Client: The target is a HEAT repeat domain-containing protein from Zetaproteobacteria.

Target sequence: MKRLPGALMTDDDSQSSHAGFLLTVLADKDEDACLRENAAVYLGHMDDPMILAALICLASDADQYDRLLERCGNAIAETWDRNRDFDIRPVIDQVTEPAREAIRGWLNSK

Starting nanobody, numbered sequentially along the chain: QVQLVESGGGLVQPGRSLRLSCAASGYISDSELMAWYRQAPGKQRELVASILGSRRTNYADSVKGRFTISRDNGKNTVYLQMNSLKPEDTAVYYCNVFESDYWGQGTQVTVSS

A model of the two together, with the target as the first chain:
Amino acid sequence: MKRLPGALMTDDDSQSSHAGFLLTVLADKDEDACLRENAAVYLGHMDDPMILAALICLASDADQYDRLLERCGNAIAETWDRNRDFDIRPVIDQVTEPAREAIRGWLNSK
Amino acid sequence: QVQLVESGGGLVQPGRSLRLSCAASGYISDSELMAWYRQAPGKQRELVASILGSRRTNYADSVKGRFTISRDNGKNTVYLQMNSLKPEDTAVYYCNVFESDYWGQGTQVTVSS
């Protein structure tokens, strides 16, 4: 791995610059499933209350297909696990079963 | 990690065009988010354009309508077509796969009279 020329640059602002675009992809019911699912994965790597709210909202939507709900659940759990700065229990109660199972799977992998 | 090499920069007058290329050393999935960034001296690196899949694109407000990102998955190459260049576009331009820690040397674009 070669990082020497770019090693001094942090990318936190660049990653947050992608957040709005990825949220638009995630929300688009007509978009390709692989792209929506990848957007959920990428969004789960970001620490932004608006991203978390959008993931919870989608994870609570019973009209979404199971694979996407699972990805949202994984993203929620991963976000929670980084900082432990919110109570995940009400979220587990609120979300759909596929998202709930994904969150519980994350919590039990310890 | 796939290595990415930028090329196509140069010195041009305002109003001219350049086409940047980003060549990958290996396979990049068409589901990967790829992007062009730029960094001017004394400034932080900023996002210029990104592409997810073959057609979902996003642009910084400062370049909308002038720059076009595209990709050719058969050649493992991402392009940035830069039209109507302005002095404020002067920067080193980098491409990357989202979340990669590897940054190449970039390619210098200088827009000056």
């Amino acid at each position: 791995m070669k990082r020497l020329p770019g090693a001094l640059m942090t990318d936190d602002d660049s990653q947050s610059s992608h957040a709005g675009f990825l949220l638009t992809v995630l929300a688009d019911k007509d978009e390709d499933a692989c792209l929506r699912e990848n957007a959920a994965v990428y969004l789960g790597h970001m620490d932004d209350p608006m991203i978390l709210a959008a993931l919870i909202c989608l994870a609570s939507d019973a009209d979404q297909y199971d694979r996407l709900l699972e990805r949202c659940g994984n993203a929620i759990a991963e976000t929670w696990d980084r900082n432990r700065d919110f109570d995940i229990r009400p979220v587990i109660d609120q979300v759909t079963e596929p998202a709930r199972e994904a969150i519980r799977g994350w919590l039990n992998s310890k | 990690q796939v290595q990415l090499v930028e090329s196509g920069g140069g010195l041009v007058q305002p109003g001219r065009s350049l086409r940047l290329s980003c060549a990958a050393s290996g396979y990049i999935s068409d589901s990967e988010l790829m992007a062009w960034y730029r960094q001017a001296p004394g400034k932080q690196r900023e996002l210029v354009a990104s592409i997810l899949g073959s057609r979902r694109t996003n642009y910084a407000d400062s370049v909308k309508g002038r720059f076009t990102i595209s990709r050719d998955n058969g050649k493992n190459t991402v392009y940035l077509q830069m039209n109507s260049l302005k002095p404020e576009d002067t920067a080193v331009y980098y491409c990357n796969v989202f979340e990669s820690d590897y940054w190449g040397q970039g390619t210098q674009v200088t827009v000056s009279s």

Consultant: Every structure and binding effect discussed here is a computed prediction, not a laboratory measurement.

Client: Imagine changing binder Arg56 to Asn and Thr57 to Ile in CDR2. Arg56 lies against target Phe21 and Val25 and forms salt bridges with Asp28 and Glu31, while Thr57 grazes Phe21. How would affinity compare?

Consultant: Predicted affinity is lower, so the starting design remains the parent. Asn56 keeps the packing and hydrogen-bonds to target Glu31, but the salt bridges go and the binder shifts. A neutral amide probably suits this acidic patch less well than arginine, though Ile57 may contribute.

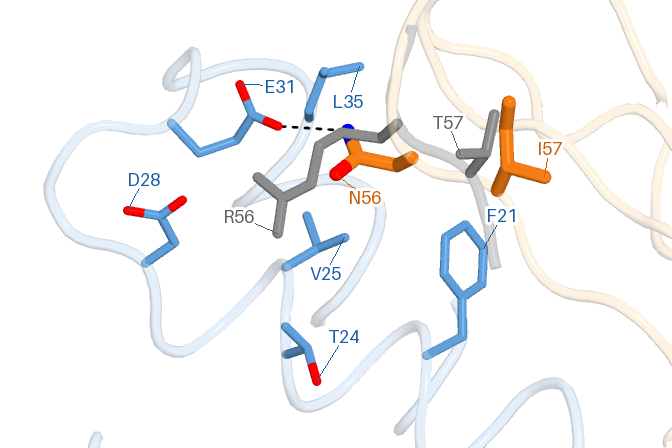
Arg56 to Asn and Thr57 to Ile near target Phe21, Val25, Asp28 and Glu31, with old side chains gray, new ones orange and target residues blue. Throughout, dashed lines are the polar contacts of just the one model drawn; only those that persist from model to model count as bonds in the text.

Client: What happens to binding with Asp101 to Asn? This CDR3 residue only brushes target Arg3.

Consultant: Binding is predicted to increase, and this becomes the parent. The binder repositions, leaving Asn101 just within reach of target Asp11. Removing a negative charge near an acidic stretch may relieve repulsion.

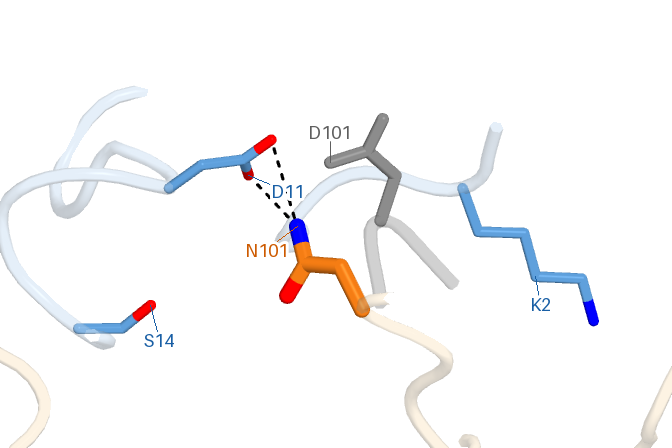
Asp101 to Asn near target Lys2, Asp11 and Ser14, with the old binder laid onto the new pose.

Client: How should Ile28 to Thr rank against the parent? This CDR1 residue has no lasting contact with the target.

Consultant: Below the parent, in the prediction. Thr28 makes no lasting contact either, but the pose moves: binder Glu32 loses its hydrogen bond to target Tyr42, while binder Glu99 gains one to His45. The effect may be indirect, through loop shape.

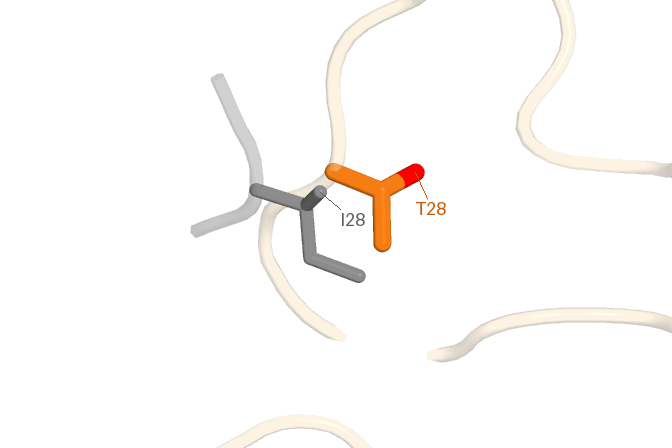
Ile28 to Thr, with no target residue close enough to draw.

Client: Assume Arg56 to Tyr, Phe98 to Tyr and Ser100 to Tyr. Arg56 holds the acidic patch, Phe98 nestles against target Gln15, His18, Tyr42 and Met46, and Ser100 grazes Met1. Is binding predicted to drop?

Consultant: Yes, sharply, and the binder has no reliable placement. Losing the salt bridges while adding a hydroxyl to a packed ring could explain it, but the replacements cannot be judged separately.

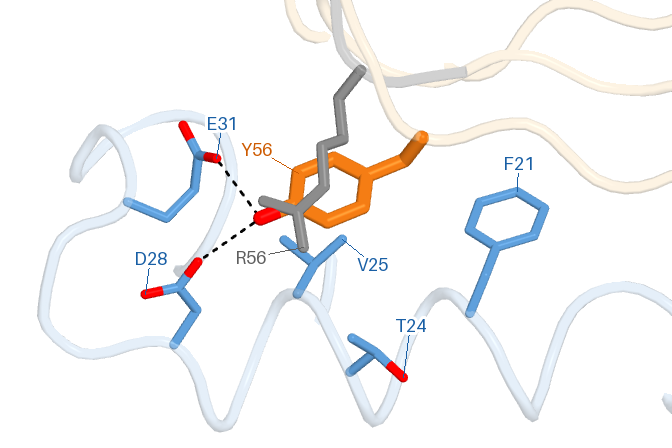
Arg56 to Tyr beside target Phe21, Val25, Asp28 and Glu31.

Client: Imagine only Glu99 to Pro, where CDR3 rests on target Tyr42. How would affinity compare?

Consultant: Modelled affinity is lower than the parent's. Pro99 still meets Tyr42, but binder Glu32 and Leu33 lose their hold on it, while binder Ser31 gains hydrogen bonds to target Asn38 and Tyr42. Proline restricts the backbone, and the rearrangement seems unfavorable in this setting.

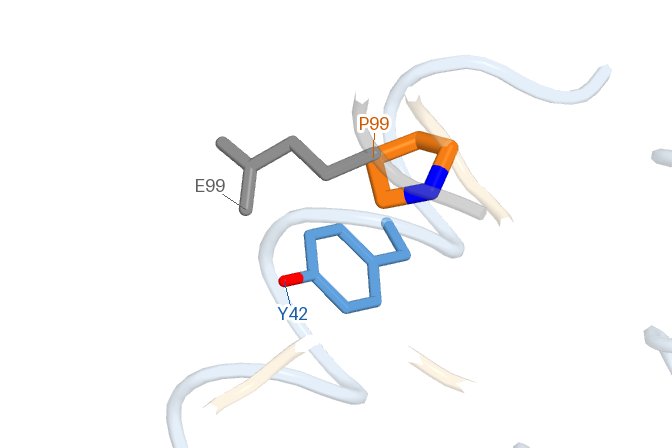
Glu99 to Pro beside target Tyr42.

Client: What happens with Gly53 to Ser and Arg56 to Tyr? Gly53 skims target Leu35, and Arg56 pairs with target Asp28 and Glu31.

Consultant: Predicted binding decreases greatly. Both new side chains contact Leu35, and Tyr56 also covers target Phe21 and Val25 and hydrogen-bonds to Glu31. However, the binder shifts and loses contacts with target Ser17, His18 and Leu22. The added packing apparently cannot make up for those and the salt bridges.

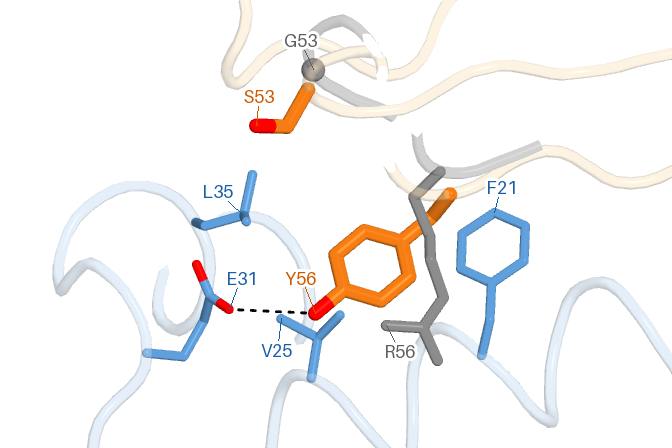
Arg56 to Tyr and Gly53 to Ser near target Phe21, Val25, Glu31 and Leu35, with the old binder laid onto the new pose.

Client: Where does Leu52 to Arg with Arg56 to Gln rank? Leu52 sits against target Phe21, Val25 and Leu35, beside Arg56 and its salt bridges.

Consultant: Far below the parent, with no dependable predicted pose. The pair probably mismatches both surfaces, putting charge on a hydrophobic patch and taking it away from an acidic one.

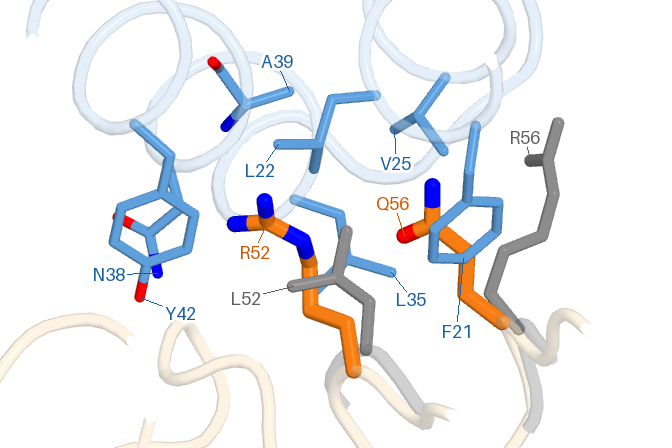
Leu52 to Arg and Arg56 to Gln, laid onto the parent's pose, near target Phe21, Leu22, Val25 and Leu35.

Client: Assume Arg55 to Ala and Phe98 to Leu. Arg55 forms a salt bridge with target Glu31, and Phe98 contacts target Gln15, His18, Tyr42 and Met46. Does binding drop?

Consultant: Yes, it is predicted to drop. Neither new residue keeps a stable contact. Alanine cannot pair with an acid, and leucine probably fills less of the ring's site, so either could be responsible.

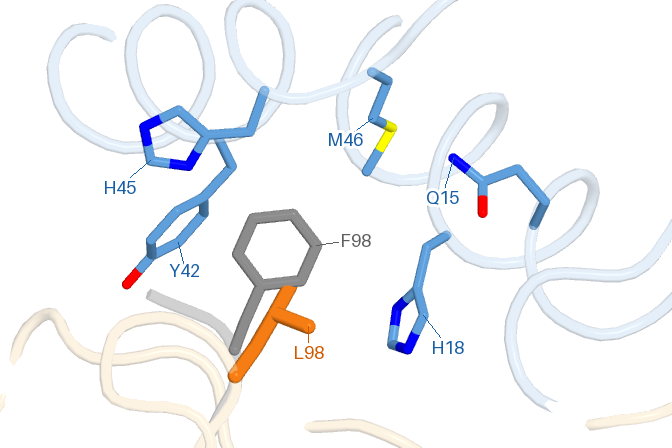
Phe98 to Leu near target Gln15, His18, Tyr42, His45 and Met46.

Client: Imagine Glu32 to Asp, Leu52 to Phe and Gly53 to Thr. Glu32 hydrogen-bonds to target Tyr42, Leu52 covers the hydrophobic patch, and Gly53 skims target Leu35. How would affinity compare?

Consultant: Expected affinity is much lower. No trustworthy pose emerges, so there are no contacts to show which replacement matters.

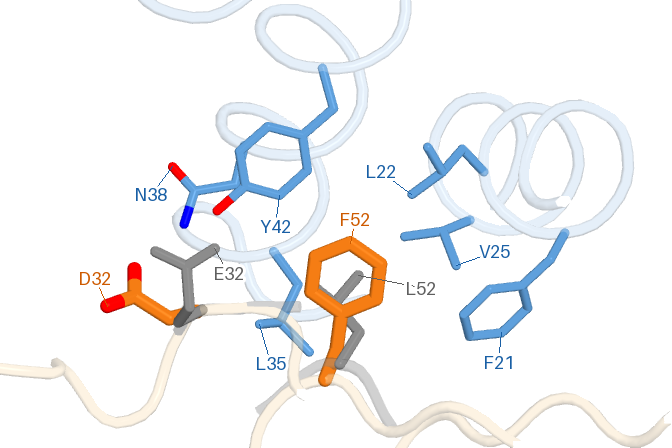
Leu52 to Phe and Glu32 to Asp, laid onto the parent's pose, near target Phe21, Val25, Leu35 and Tyr42.

Client: What happens with Leu52 to Phe and Glu99 to Pro? Leu52 touches target Phe21, Val25 and Leu35, and Glu99 touches target Tyr42.

Consultant: Computed binding increases, and both join Asn101 in the parent. The pose adjusts, and Phe52 keeps leucine's contacts while reaching target Leu22 and Tyr42. Pro99 stays on Tyr42. Since proline alone does worse, the gain points to Phe52, whose ring probably covers the patch more fully. Its neighbors seem to matter, because the previous trial also contains it.

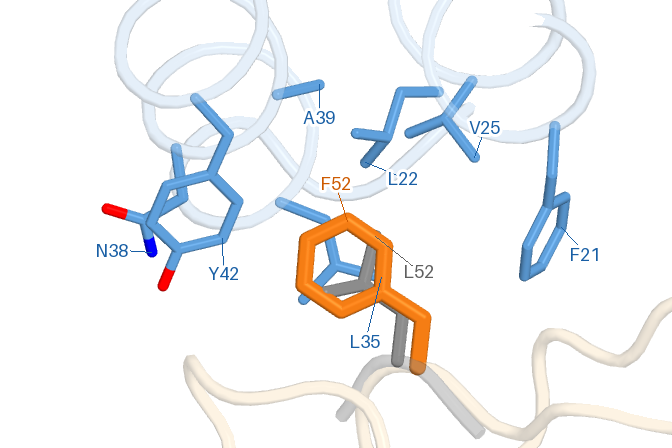
Leu52 to Phe among target Phe21, Leu22, Val25, Leu35 and Tyr42.

Client: How does Ile28 to Thr with Gly53 to Thr rank? Ile28 still lacks a stable contact, and Gly53 just reaches target Leu35.

Consultant: Far below the parent in predicted binding, without a credible pose. Thr28 is unfavorable alone in the earlier parent and may be so here, but the share due to Thr53 is unknown.

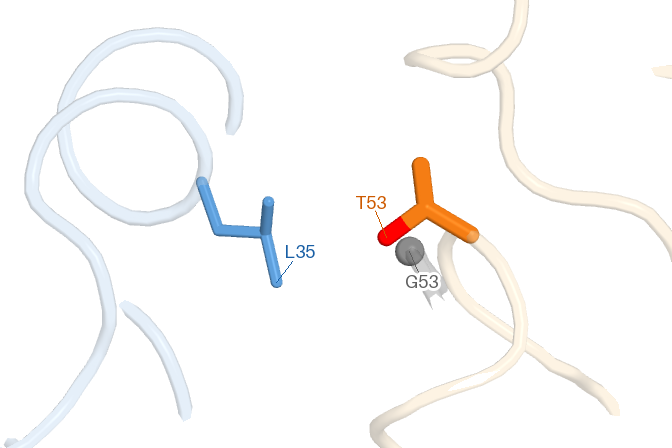
Gly53 to Thr beside target Leu35.

Client: Assume Glu32 to Asp, Ser54 to Glu and Arg55 to Ala. In this parent Glu32 only grazes target Tyr42, and the others have no regular partner. Is a drop predicted?

Consultant: Yes, it is. The new residues engage no more than the old ones, and binder Leu33 loses its packing against Tyr42. A more negative CDR2 might suit the acidic target poorly, but the contacts do not establish that.

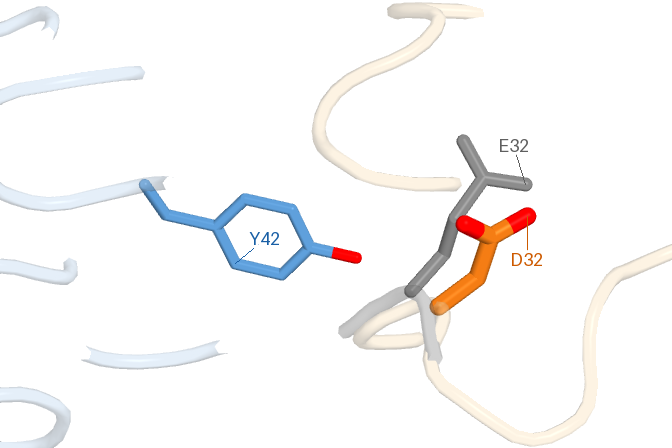
Glu32 to Asp beside target Tyr42.

Client: Imagine Ser29 to Asp, Glu32 to Asp and Ser54 to Glu. Neither serine holds the target, and Glu32 lightly touches its Tyr42. How would affinity compare?

Consultant: Predicted affinity is lower. Asp32 hydrogen-bonds to Tyr42 and binder Ser31 to target Asn38, yet binder Leu33 again comes off Tyr42. The new bonds may not repay that loss or the added negative charge.

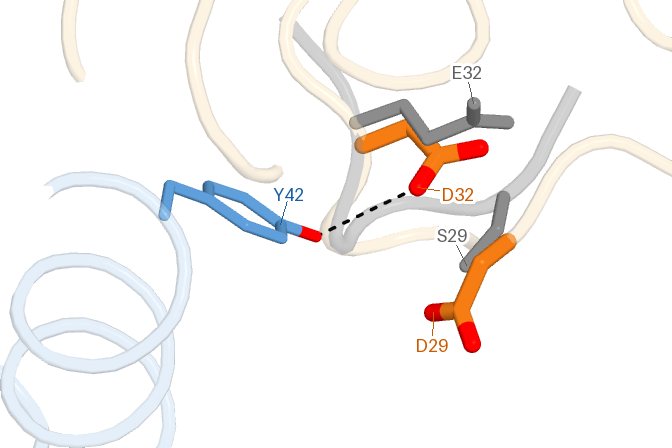
Glu32 to Asp and Ser29 to Asp, with target Tyr42.

Client: What happens with Glu32 to Asp, Gly53 to Thr and Arg55 to Ala? Glu32 and Gly53 brush target Tyr42 and Leu35 respectively, while Arg55 has no steady partner.

Consultant: Modelled binding decreases steeply. Asp32 grazes target Asn38, and Thr53 grazes Leu35. The binder shifts, its Leu33 leaving target His18 and Phe21 and its Ser31 losing a backbone hydrogen bond to Tyr42. Those uncompensated losses probably explain the fall.

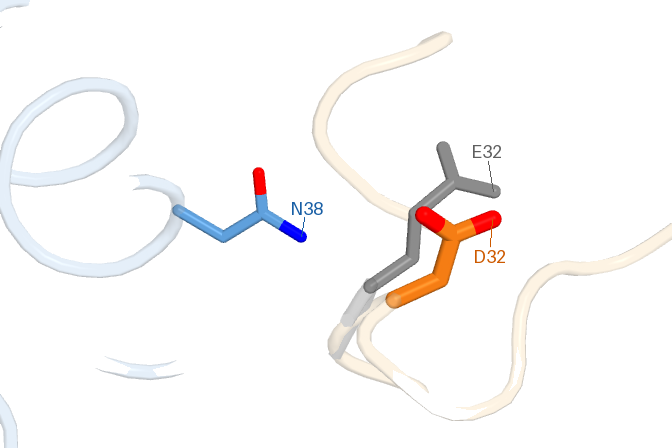
Glu32 to Asp near target Asn38, with the old binder laid onto the new pose.

Client: How do Glu32 to Asp, Gly53 to Thr and Ser54 to Glu rank together? Glu32 and Gly53 make those same light contacts, and Ser54 makes none that lasts.

Consultant: Above the parent in the prediction, so all three are carried forward. The new side chains hardly engage the target, and the binder shifts with the same losses as in the previous trial. This time, though, binder Ser31 gains packing against target Cys34 and a backbone hydrogen bond to Asn38, and framework Tyr37 hydrogen-bonds to target Tyr42. The combination probably seats the binder better. Whether that needs Glu54, the retained Arg55 or both is unresolved.

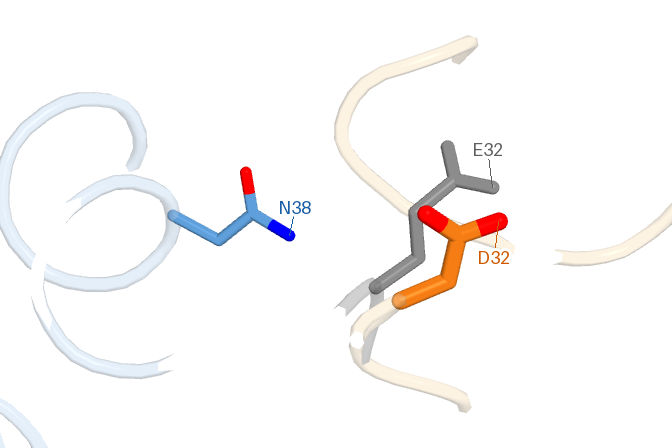
Glu32 to Asp beside target Asn38, with the old binder overlaid on the new pose.

Client: Assume Leu33 to Ile, Asn58 to Tyr and Pro99 to Leu. On the target, Leu33 now contacts Tyr42, Asn58 contacts His18 and Phe21, and Pro99 contacts Asn38. Is binding predicted to drop?

Consultant: Yes, by a large margin. Ile33 keeps Tyr42, Tyr58 adds target Ser17 and the Ser14 backbone, and Leu99 meets target Tyr42 and His45. But the pose changes, breaking the bond from binder Tyr37 to Tyr42 and parting binder Phe98 from target Val41. The reshaped side chains may disturb the overall fit despite their local contacts.

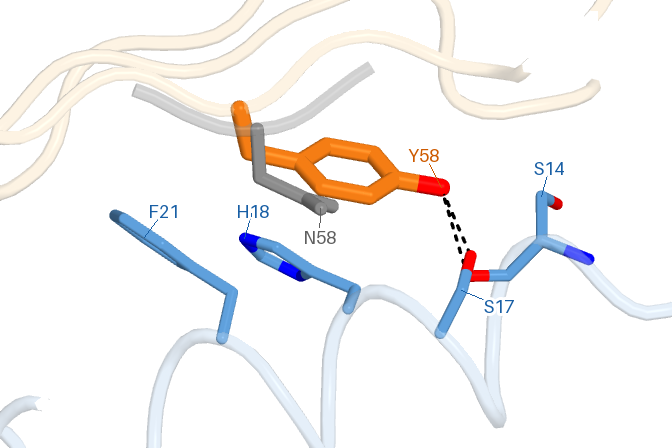
Asn58 to Tyr near target Ser14, Ser17, His18 and Phe21.

Client: Which design is best overall?

Consultant: The one carrying Glu32 to Asp, Leu52 to Phe, Gly53 to Thr, Ser54 to Glu, Glu99 to Pro and Asp101 to Asn. It is predicted to bind far better than the starting design, with a confidently modelled interface.

Its sequence: QVQLVESGGGLVQPGRSLRLSCAASGYISDSDLMAWYRQAPGKQRELVASIFTERRTNYADSVKGRFTISRDNGKNTVYLQMNSLKPEDTAVYYCNVFPSNYWGQGTQVTVSS

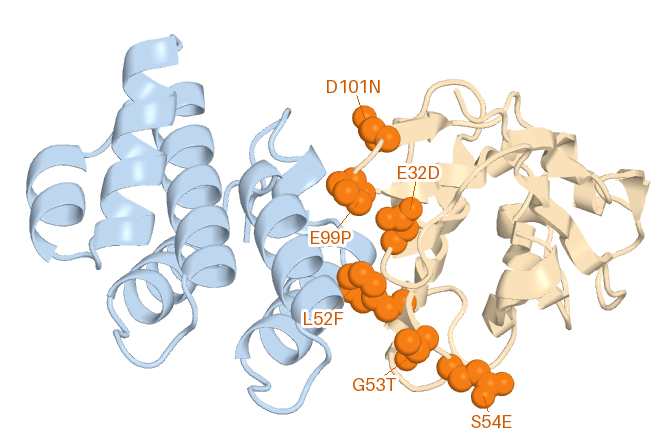
The whole final complex, with the target pale blue, the binder pale orange and side chains that differ from the start as orange spheres.

Client: What does this target want from a binder?

Consultant: The predictions favor an aromatic ring at binder position 52, over target Phe21, Leu22, Val25 and Leu35, and arginine at 56, long enough to cross that patch and pair with Asp28 and Glu31. They also favor keeping binder Phe98, which ends up against target Val41, Tyr42 and His45. Around these, binder Leu33 and Tyr37 hold target Tyr42, small polar Ser50 and Asn58 meet target His18, and Ser31 meets target Cys34 and Asn38. At binder position 101, a neutral amide is preferred to an acid.

The predictions argue against threonine at 28, and against combinations that put charge at 52 or remove Arg55, Arg56 or Phe98, although none of those is tested alone. Asp32, Thr53, Glu54 and Pro99 appear in both better and worse variants, so they are favored only in combination, where the whole binder seems to sit well.